# Side-chain swaps in a minibinder against a COQ10 START domain protein

A loop methionine, directly followed by a second one, stands out in the sequence of the target, a coenzyme Q-binding protein COQ10 START domain-containing protein from Bdellovibrionota.

Target sequence: MASATKTVTMKAPAEKIYQVLRDYEAYSEFMDGVTSVKVISESGNETKAEYSINMIKKFSYVLNLVHEENKSIKWSFVEGDIFSVNSGSWELSDNGDGTTEVVYSVEVDIKVRMMGAGMITKKLTEVQLPILLNSVEKRAQNL

Starting 76-residue minibinder: MSDKEIRKAIRELQRPYMKLVHKAVNLLYDKEDSGLQYPNDPSAIRHRKRLSRALEKTWDQIMAIQKQVNALEAML

Predicted starting complex, target first:
Amino acid sequence: MASATKTVTMKAPAEKIYQVLRDYEAYSEFMDGVTSVKVISESGNETKAEYSINMIKKFSYVLNLVHEENKSIKWSFVEGDIFSVNSGSWELSDNGDGTTEVVYSVEVDIKVRMMGAGMITKKLTEVQLPILLNSVEKRAQNL
Amino acid sequence: MSDKEIRKAIRELQRPYMKLVHKAVNLLYDKEDSGLQYPNDPSAIRHRKRLSRALEKTWDQIMAIQKQVNALEAML
């Protein structure tokens, strides 16, 4: 089990950051390791999306995402490869000066349950988080 | 096999499993470091492809041990 929470101030309004985060099928354009995201279904503020990633090898999995416009996106694991837990959230608080306080939280566990599996989940989490946050900010600034 | 023998067999799988886990973590680190330092160098790109192949093989070996452990645990 690995978890992380990061609070950063992004130089973009919450509306633009939300547009980036909510456009799930565009993640492969800017998010390293994501090869595709396909929306399976939408109902109200819930979306089921299939992610394909290539980090260790090609994996596919489905997340359920719940959004609140310009405020938050929260997700949880439905089914698929590699993960036994994959949940988290983006929470946005617009500062009103062109910047936004962004709280990113993630919890992951993988389908390897012998002692030492946490080393793999920790490495996957540690490498991706700074790159992820920077990529979201840069894309939001170019909207 | 007795429960005690089954549990001993599971414990004996831990060492080869941990070697594979450390190998996988090192491969992930080396691949990421290479990509950050030498994103466009043709030699580094070939190296990262070799690392990716080794990483996939290492993952398959980890999952093979997990399958063995699952089978042993089902006997308890």

All structures and binding effects described here were computed, and none was measured in an experiment. Each step applied one or more swaps to the binder, working from the best design so far.

## Step 1: tryptophan in place of Gln66

This swap in binder helix 2 was predicted to destabilize binding. Neither the start nor the variant could be placed reliably on the target, so no contact explained the result.

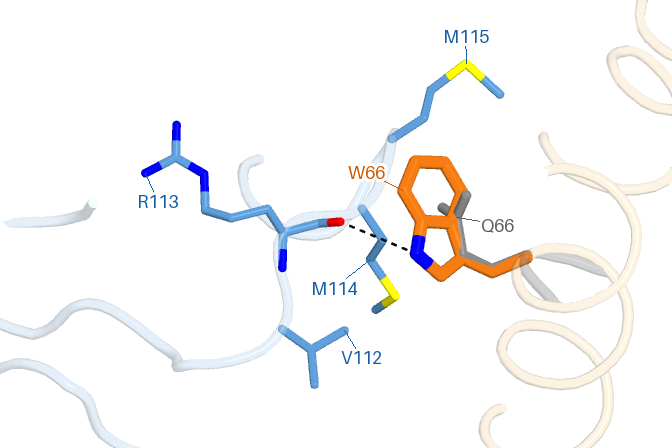
Tryptophan (orange) in place of Gln66 (gray), with the old binder overlaid on the new pose near target Val112, Arg113, Met114 and Met115 (blue). Throughout, dashed lines are the polar contacts of just the one model drawn; the discussion ignores those that don't recur across predictions.

## Step 2: methionine in place of His22

Methionine at this helix 1 position was a predicted setback. The binding geometry remained uncertain, leaving the cause unknown, and the starting design was retained.

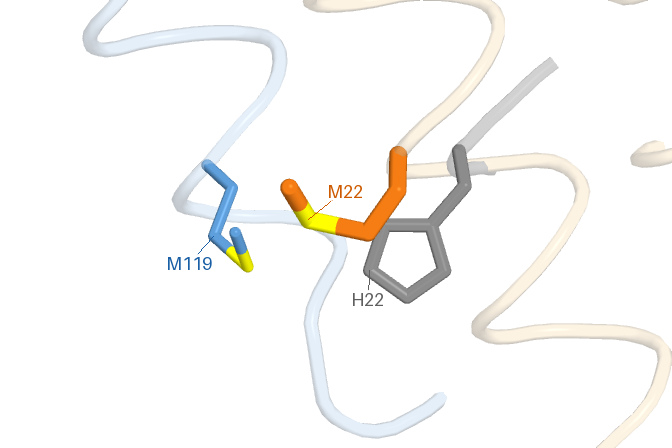
Methionine in place of His22, with target Met119.

## Step 3: glutamine in place of Tyr17

Predicted affinity rose far above that of the start, and this helix 1 swap was carried forward. The binder now had a well-defined placement, yet Gln17 only grazed target Met114 and Met115. Such light contact did not explain the gain; removing an obstructive ring may have mattered more.

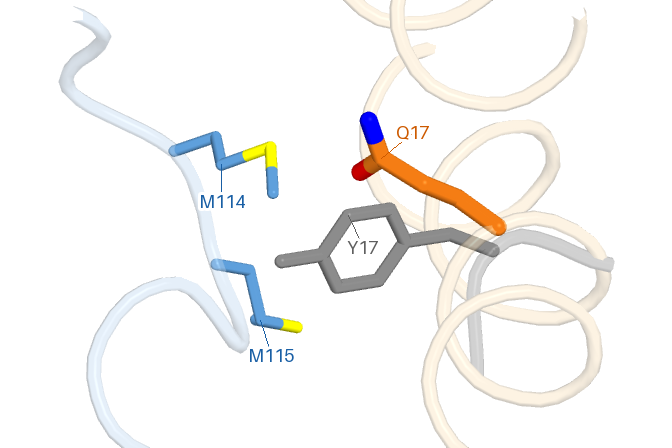
Glutamine in place of Tyr17, with the old binder overlaid on the new pose near target Met114 and Met115.

## Step 4: glutamine in place of Tyr29

The computed effect on binding was favorable, and the swap was kept. On helix 1, tyrosine had rested against target Lys123, whereas glutamine hydrogen-bonded to it. Binder Leu28 also gained contact with target Leu124. A flexible amide plausibly suited the lysine's charged tip better than a bulky ring did.

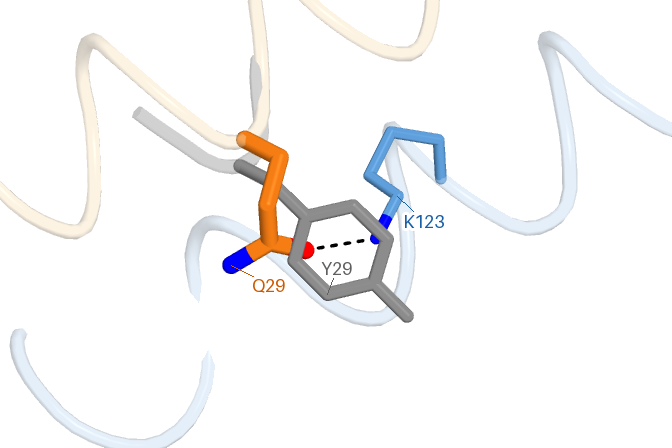
Glutamine in place of Tyr29, with target Lys123.

## Step 5: isoleucine in place of Leu36

Modelled binding paralleled the best design so far, and leucine stayed. Both isomers lay against target Ile131 from helix 1, suggesting that this hydrophobic contact tolerated either branching pattern.

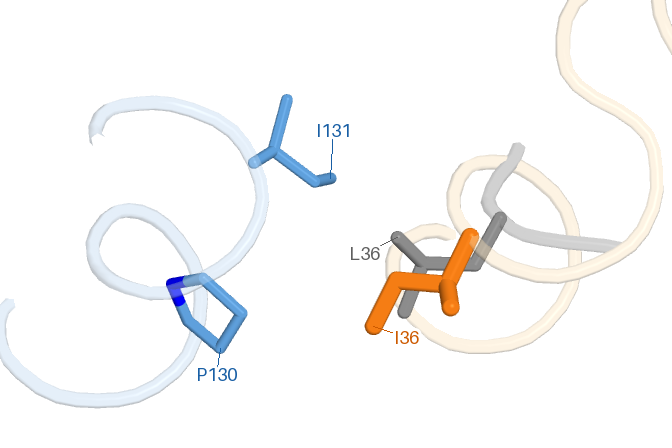
Isoleucine in place of Leu36, with target Pro130 and Ile131.

## Step 6: methionine in place of Trp59

This helix 2 swap was computed to be strongly destabilizing for binding and was dropped. Tryptophan had spanned target Ile56, Lys57, Phe59, Ile82 and Ile120, while methionine reached only Ile56 and Ile120. Elsewhere, binder Leu36 and Met63 lost contacts, although Glu56 gained a salt bridge to target Lys57. A slender chain probably could not cover the surface that the broad indole had filled.

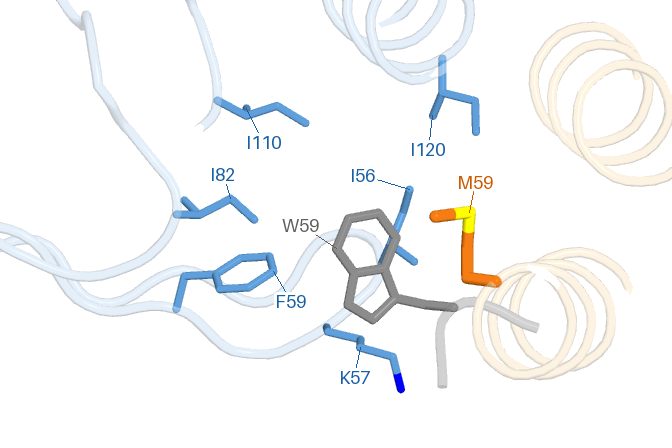
Methionine in place of Trp59, with target Ile56, Lys57, Phe59, Ile82 and Ile120.

## Step 7: tyrosine in place of Ile62

The swap was a large predicted setback, and isoleucine stayed. Tyrosine preserved the helix 2 contact with target Met114 and added a hydrogen bond to the backbone of target Met115. However, binder Met63 lost target Val112, and helix 1 exchanged several contacts. The larger ring may have shifted the binder's seating.

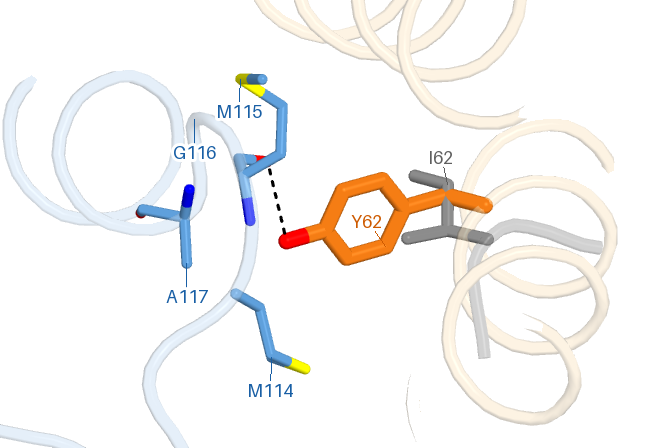
Tyrosine in place of Ile62, with target Met114, Met115 and Gly116.

## Step 8: methionine, asparagine, lysine and serine in place of Gln14, Gln29, Glu32 and Gln66

Expected affinity sank far below the best design so far, and the set was discarded. Binder Met14 and Asn29 preserved the contacts with target Met115 and Lys123, respectively. Lys32 still touched target Val127 but brought a positive charge close to target Lys123. Ser66 kept the hydrogen bond to the backbone of target Arg113 but no longer lay against target Met114. Repulsion and lost packing were both plausible causes, though neither was isolated.

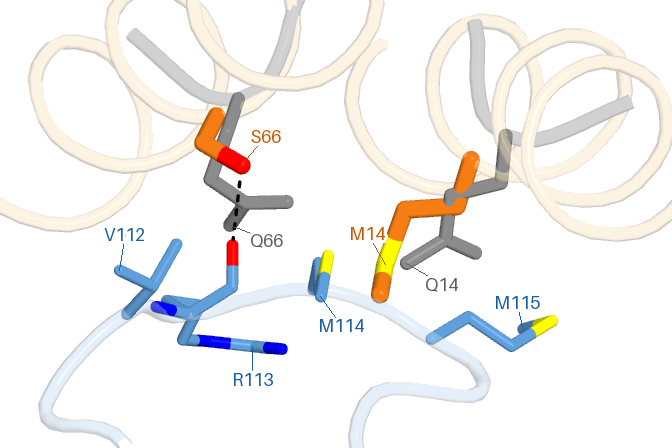
Serine in place of Gln66 and methionine in place of Gln14, with target Val112 through Met115.

## Step 9: tyrosine, tryptophan, methionine and isoleucine in place of Met18, His22, Trp59 and Asp60

The predicted effect on binding was severely detrimental, and none of the swaps was kept. Previously, Met18 had touched target Met115 and Gly116, His22 had met target Met119, and Asp60 had formed a salt bridge with target Lys57. The variant had no reliable placement to compare. Losing Trp59 had been costly by itself in step 6, but the other swaps' shares were unknown.

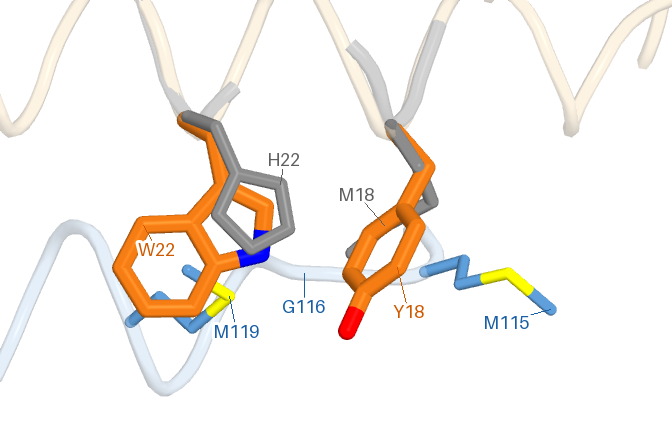
Tyrosine in place of Met18 and tryptophan in place of His22, overlaid on the earlier pose near target Met115, Gly116 and Met119.

## Step 10: isoleucine in place of Val25

Computed binding roughly matched the best design so far, so valine remained. Both residues sat against target Met119 and Lys123 from helix 1, and the extra carbon found no new partner.

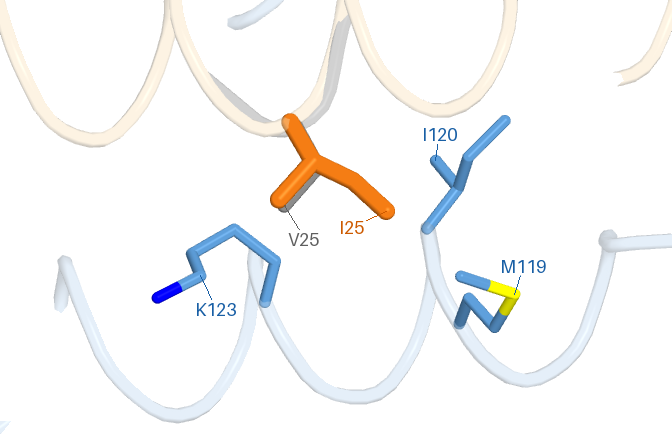
Isoleucine in place of Val25, with target Met119, Ile120 and Lys123.

## Step 11: methionine in place of Ser52

This helix 2 swap was predicted to be neutral for binding and was not adopted. Serine had only brushed target Ile56, whereas methionine lay along target Asn54, Met55 and Ile56. Binder Lys31 also gained a salt bridge to target Asp32. Why these additions brought no benefit was unclear.

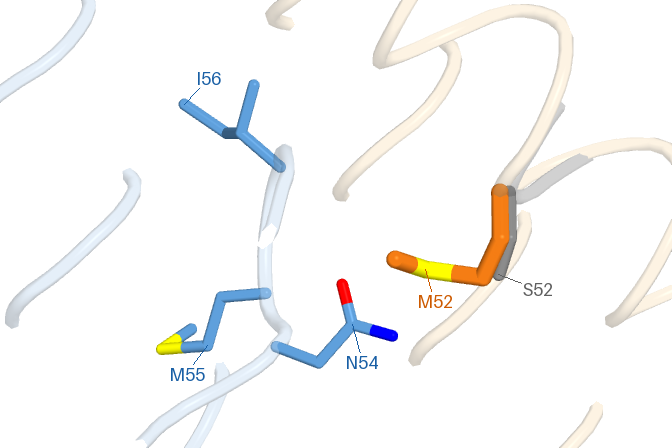
Methionine in place of Ser52, with target Asn54, Met55 and Ile56.

## Step 12: tyrosine in place of Trp59

Tyrosine was a predicted setback, and tryptophan stayed. The smaller ring held on to target Ile56, Lys57 and Phe59 but lost Ile82 and Ile120. The penalty was milder than with methionine, suggesting that an aromatic face did part of the job and the indole's full breadth did the rest.

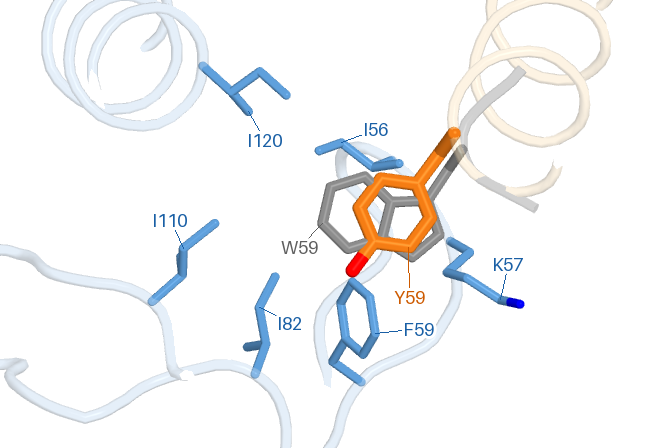
Tyrosine in place of Trp59, with target Ile56, Lys57, Phe59, Ile82 and Ile120.

## Step 13: leucine in place of Ala24

Modelled affinity rose above the best design so far, and leucine was carried forward. Alanine had made no consistent contact, while leucine reached from helix 1 to target Ile56 and Ile120. It probably filled hydrophobic space near binder Trp59, which touched the same isoleucines. Binder Glu56 also gained a main-chain hydrogen bond with target Ile56, although Leu28 and Met63 lost some packing.

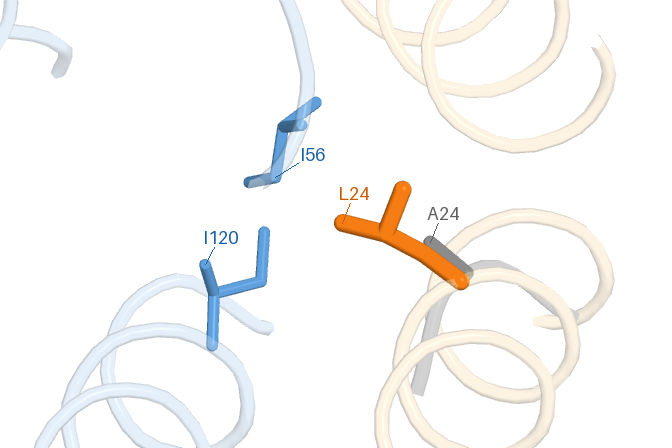
Leucine in place of Ala24, with target Ile56 and Ile120.

## Step 14: isoleucine in place of Gly35

The computed effect on binding was neutral, and the design was left unchanged. Glycine, on helix 1, had scarcely reached target Ile131, while isoleucine rested on it and on target Asp32. The cost of covering a charged group may have offset the added packing.

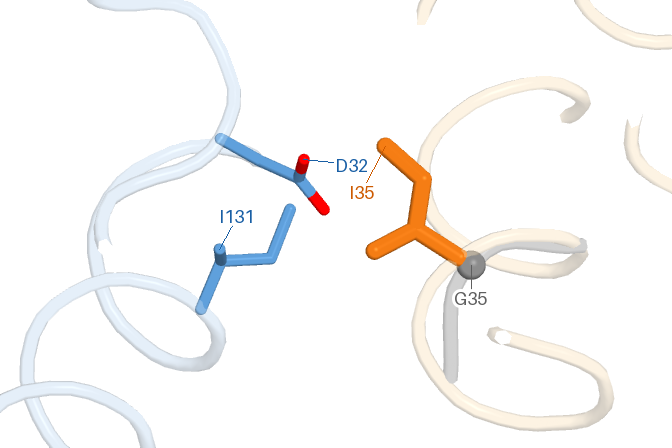
Isoleucine in place of Gly35, with target Asp32 and Ile131.

## Step 15: leucine, glycine, isoleucine and lysine in place of Val25, Glu32, Gly35 and His47

The variant outperformed the best design so far in predicted binding, and all four swaps were kept. Leu25 added target Ile120 to valine's contacts with Met119 and Lys123. Gly32 only skimmed target Val127 and Ile131, where glutamate had packed, while Ile35 met target Asp32, Met55 and Ile131. Position 47, on helix 2, made no lasting contact before or after.

Binder Leu28 also gained target Ile56 and Leu124, while Val21 lost target Gly116 and Met119. Helix 1 may have fitted the hydrophobic surface better overall, but no single swap could be credited, and Ile35 alone had been neutral.

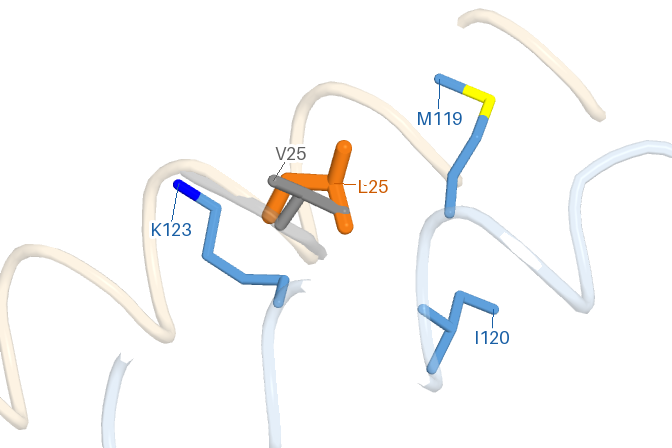
Leucine in place of Val25, with target Met119, Ile120 and Lys123.

## Step 16: glutamate, arginine, histidine and methionine in place of Val21, His22, Leu25 and Glu56

The set was predicted to destabilize binding sharply and was rejected. Glu21 hydrogen-bonded to the backbone of target Gly116 but put a charged residue against target Ile120, where valine had been. Arg22 lost a faint contact with target Met119, and His25 retained only target Lys123. Met56 gave up both the salt bridge to target Lys57 and the main-chain hydrogen bond with target Ile56. Polar groups on a hydrophobic face and the lost charge pair may each have contributed.

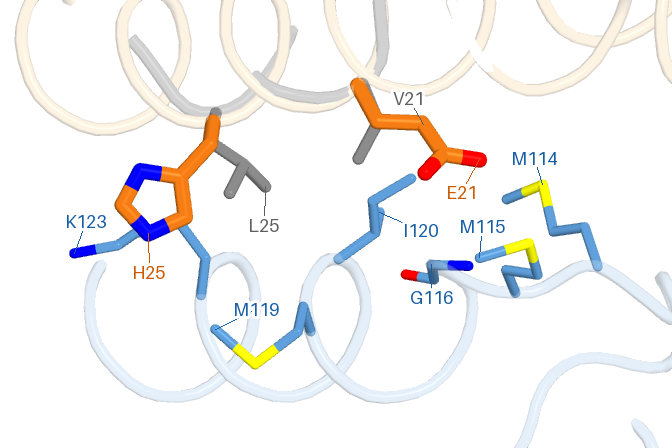
Glutamate in place of Val21 and histidine in place of Leu25, with target Gly116, Met119, Ile120 and Lys123.

## Step 17: serine in place of Gly32

Serine was a neutral change in predicted binding, and glycine remained. Glycine had lightly touched target Met55, Val127 and Ile131, whereas serine sat against Val127 and hydrogen-bonded to its backbone. That bond may simply have replaced one to water.

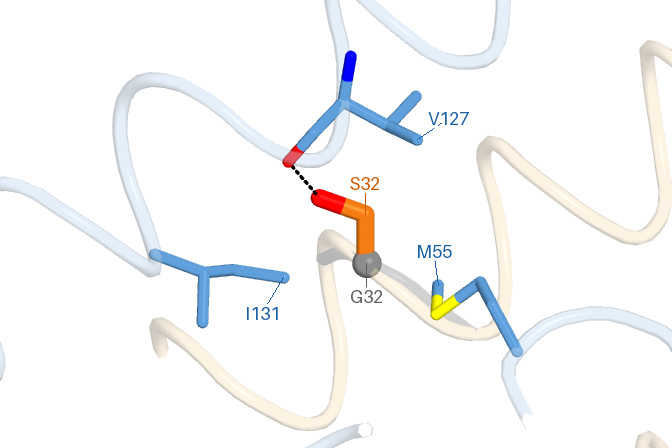
Serine in place of Gly32, with target Met55, Val127 and Ile131.

## The resulting design

The step 15 variant ranked best overall, with a confidently modelled interface and predicted binding far above the start. It carried Gln17, Leu24, Leu25, Gln29, Gly32, Ile35 and Lys47.

Final sequence: MSDKEIRKAIRELQRPQMKLVHKLLNLLQDKGDSILQYPNDPSAIRKRKRLSRALEKTWDQIMAIQKQVNALEAML

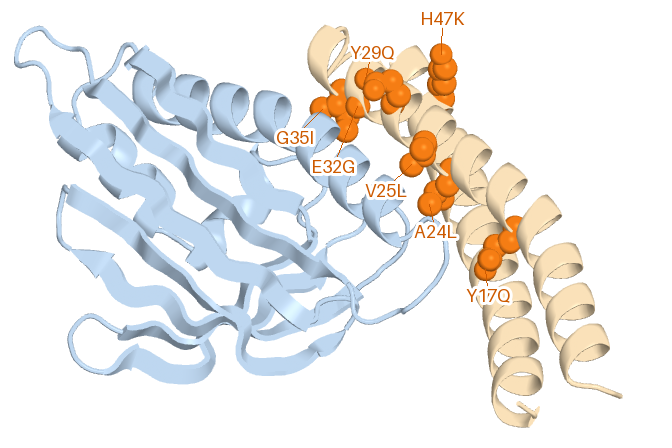
The final complex, with the target pale blue, the binder pale orange and side chains that differ from the start as orange spheres.

## What the target wants from a binder

The predictions favored a hydrophobic center built on target Ile56 and Ile120. Tryptophan suited binder position 59 better than tyrosine or methionine, and leucine suited position 24 better than alanine. Aliphatic residues at 21, 25 and 28 completed this surface, though their individual contributions were not established.

Around that center, the predictions favored glutamine over tyrosine at binder positions 17 and 29, the latter hydrogen-bonding to target Lys123. The best design also set acidic Glu56 and Asp60 against target Lys57, and Ile62 and Gln66 against target Met114. Extra contacts from single swaps at binder positions 32, 35 and 52 brought no predicted gain.

The predictions argued against shrinking binder Trp59 or placing tyrosine at 62. Less certainly, because the swaps came in groups, they also disfavored a positive charge near target Lys123, polar residues at binder positions 21 and 25, and removal of the acids facing target Lys57.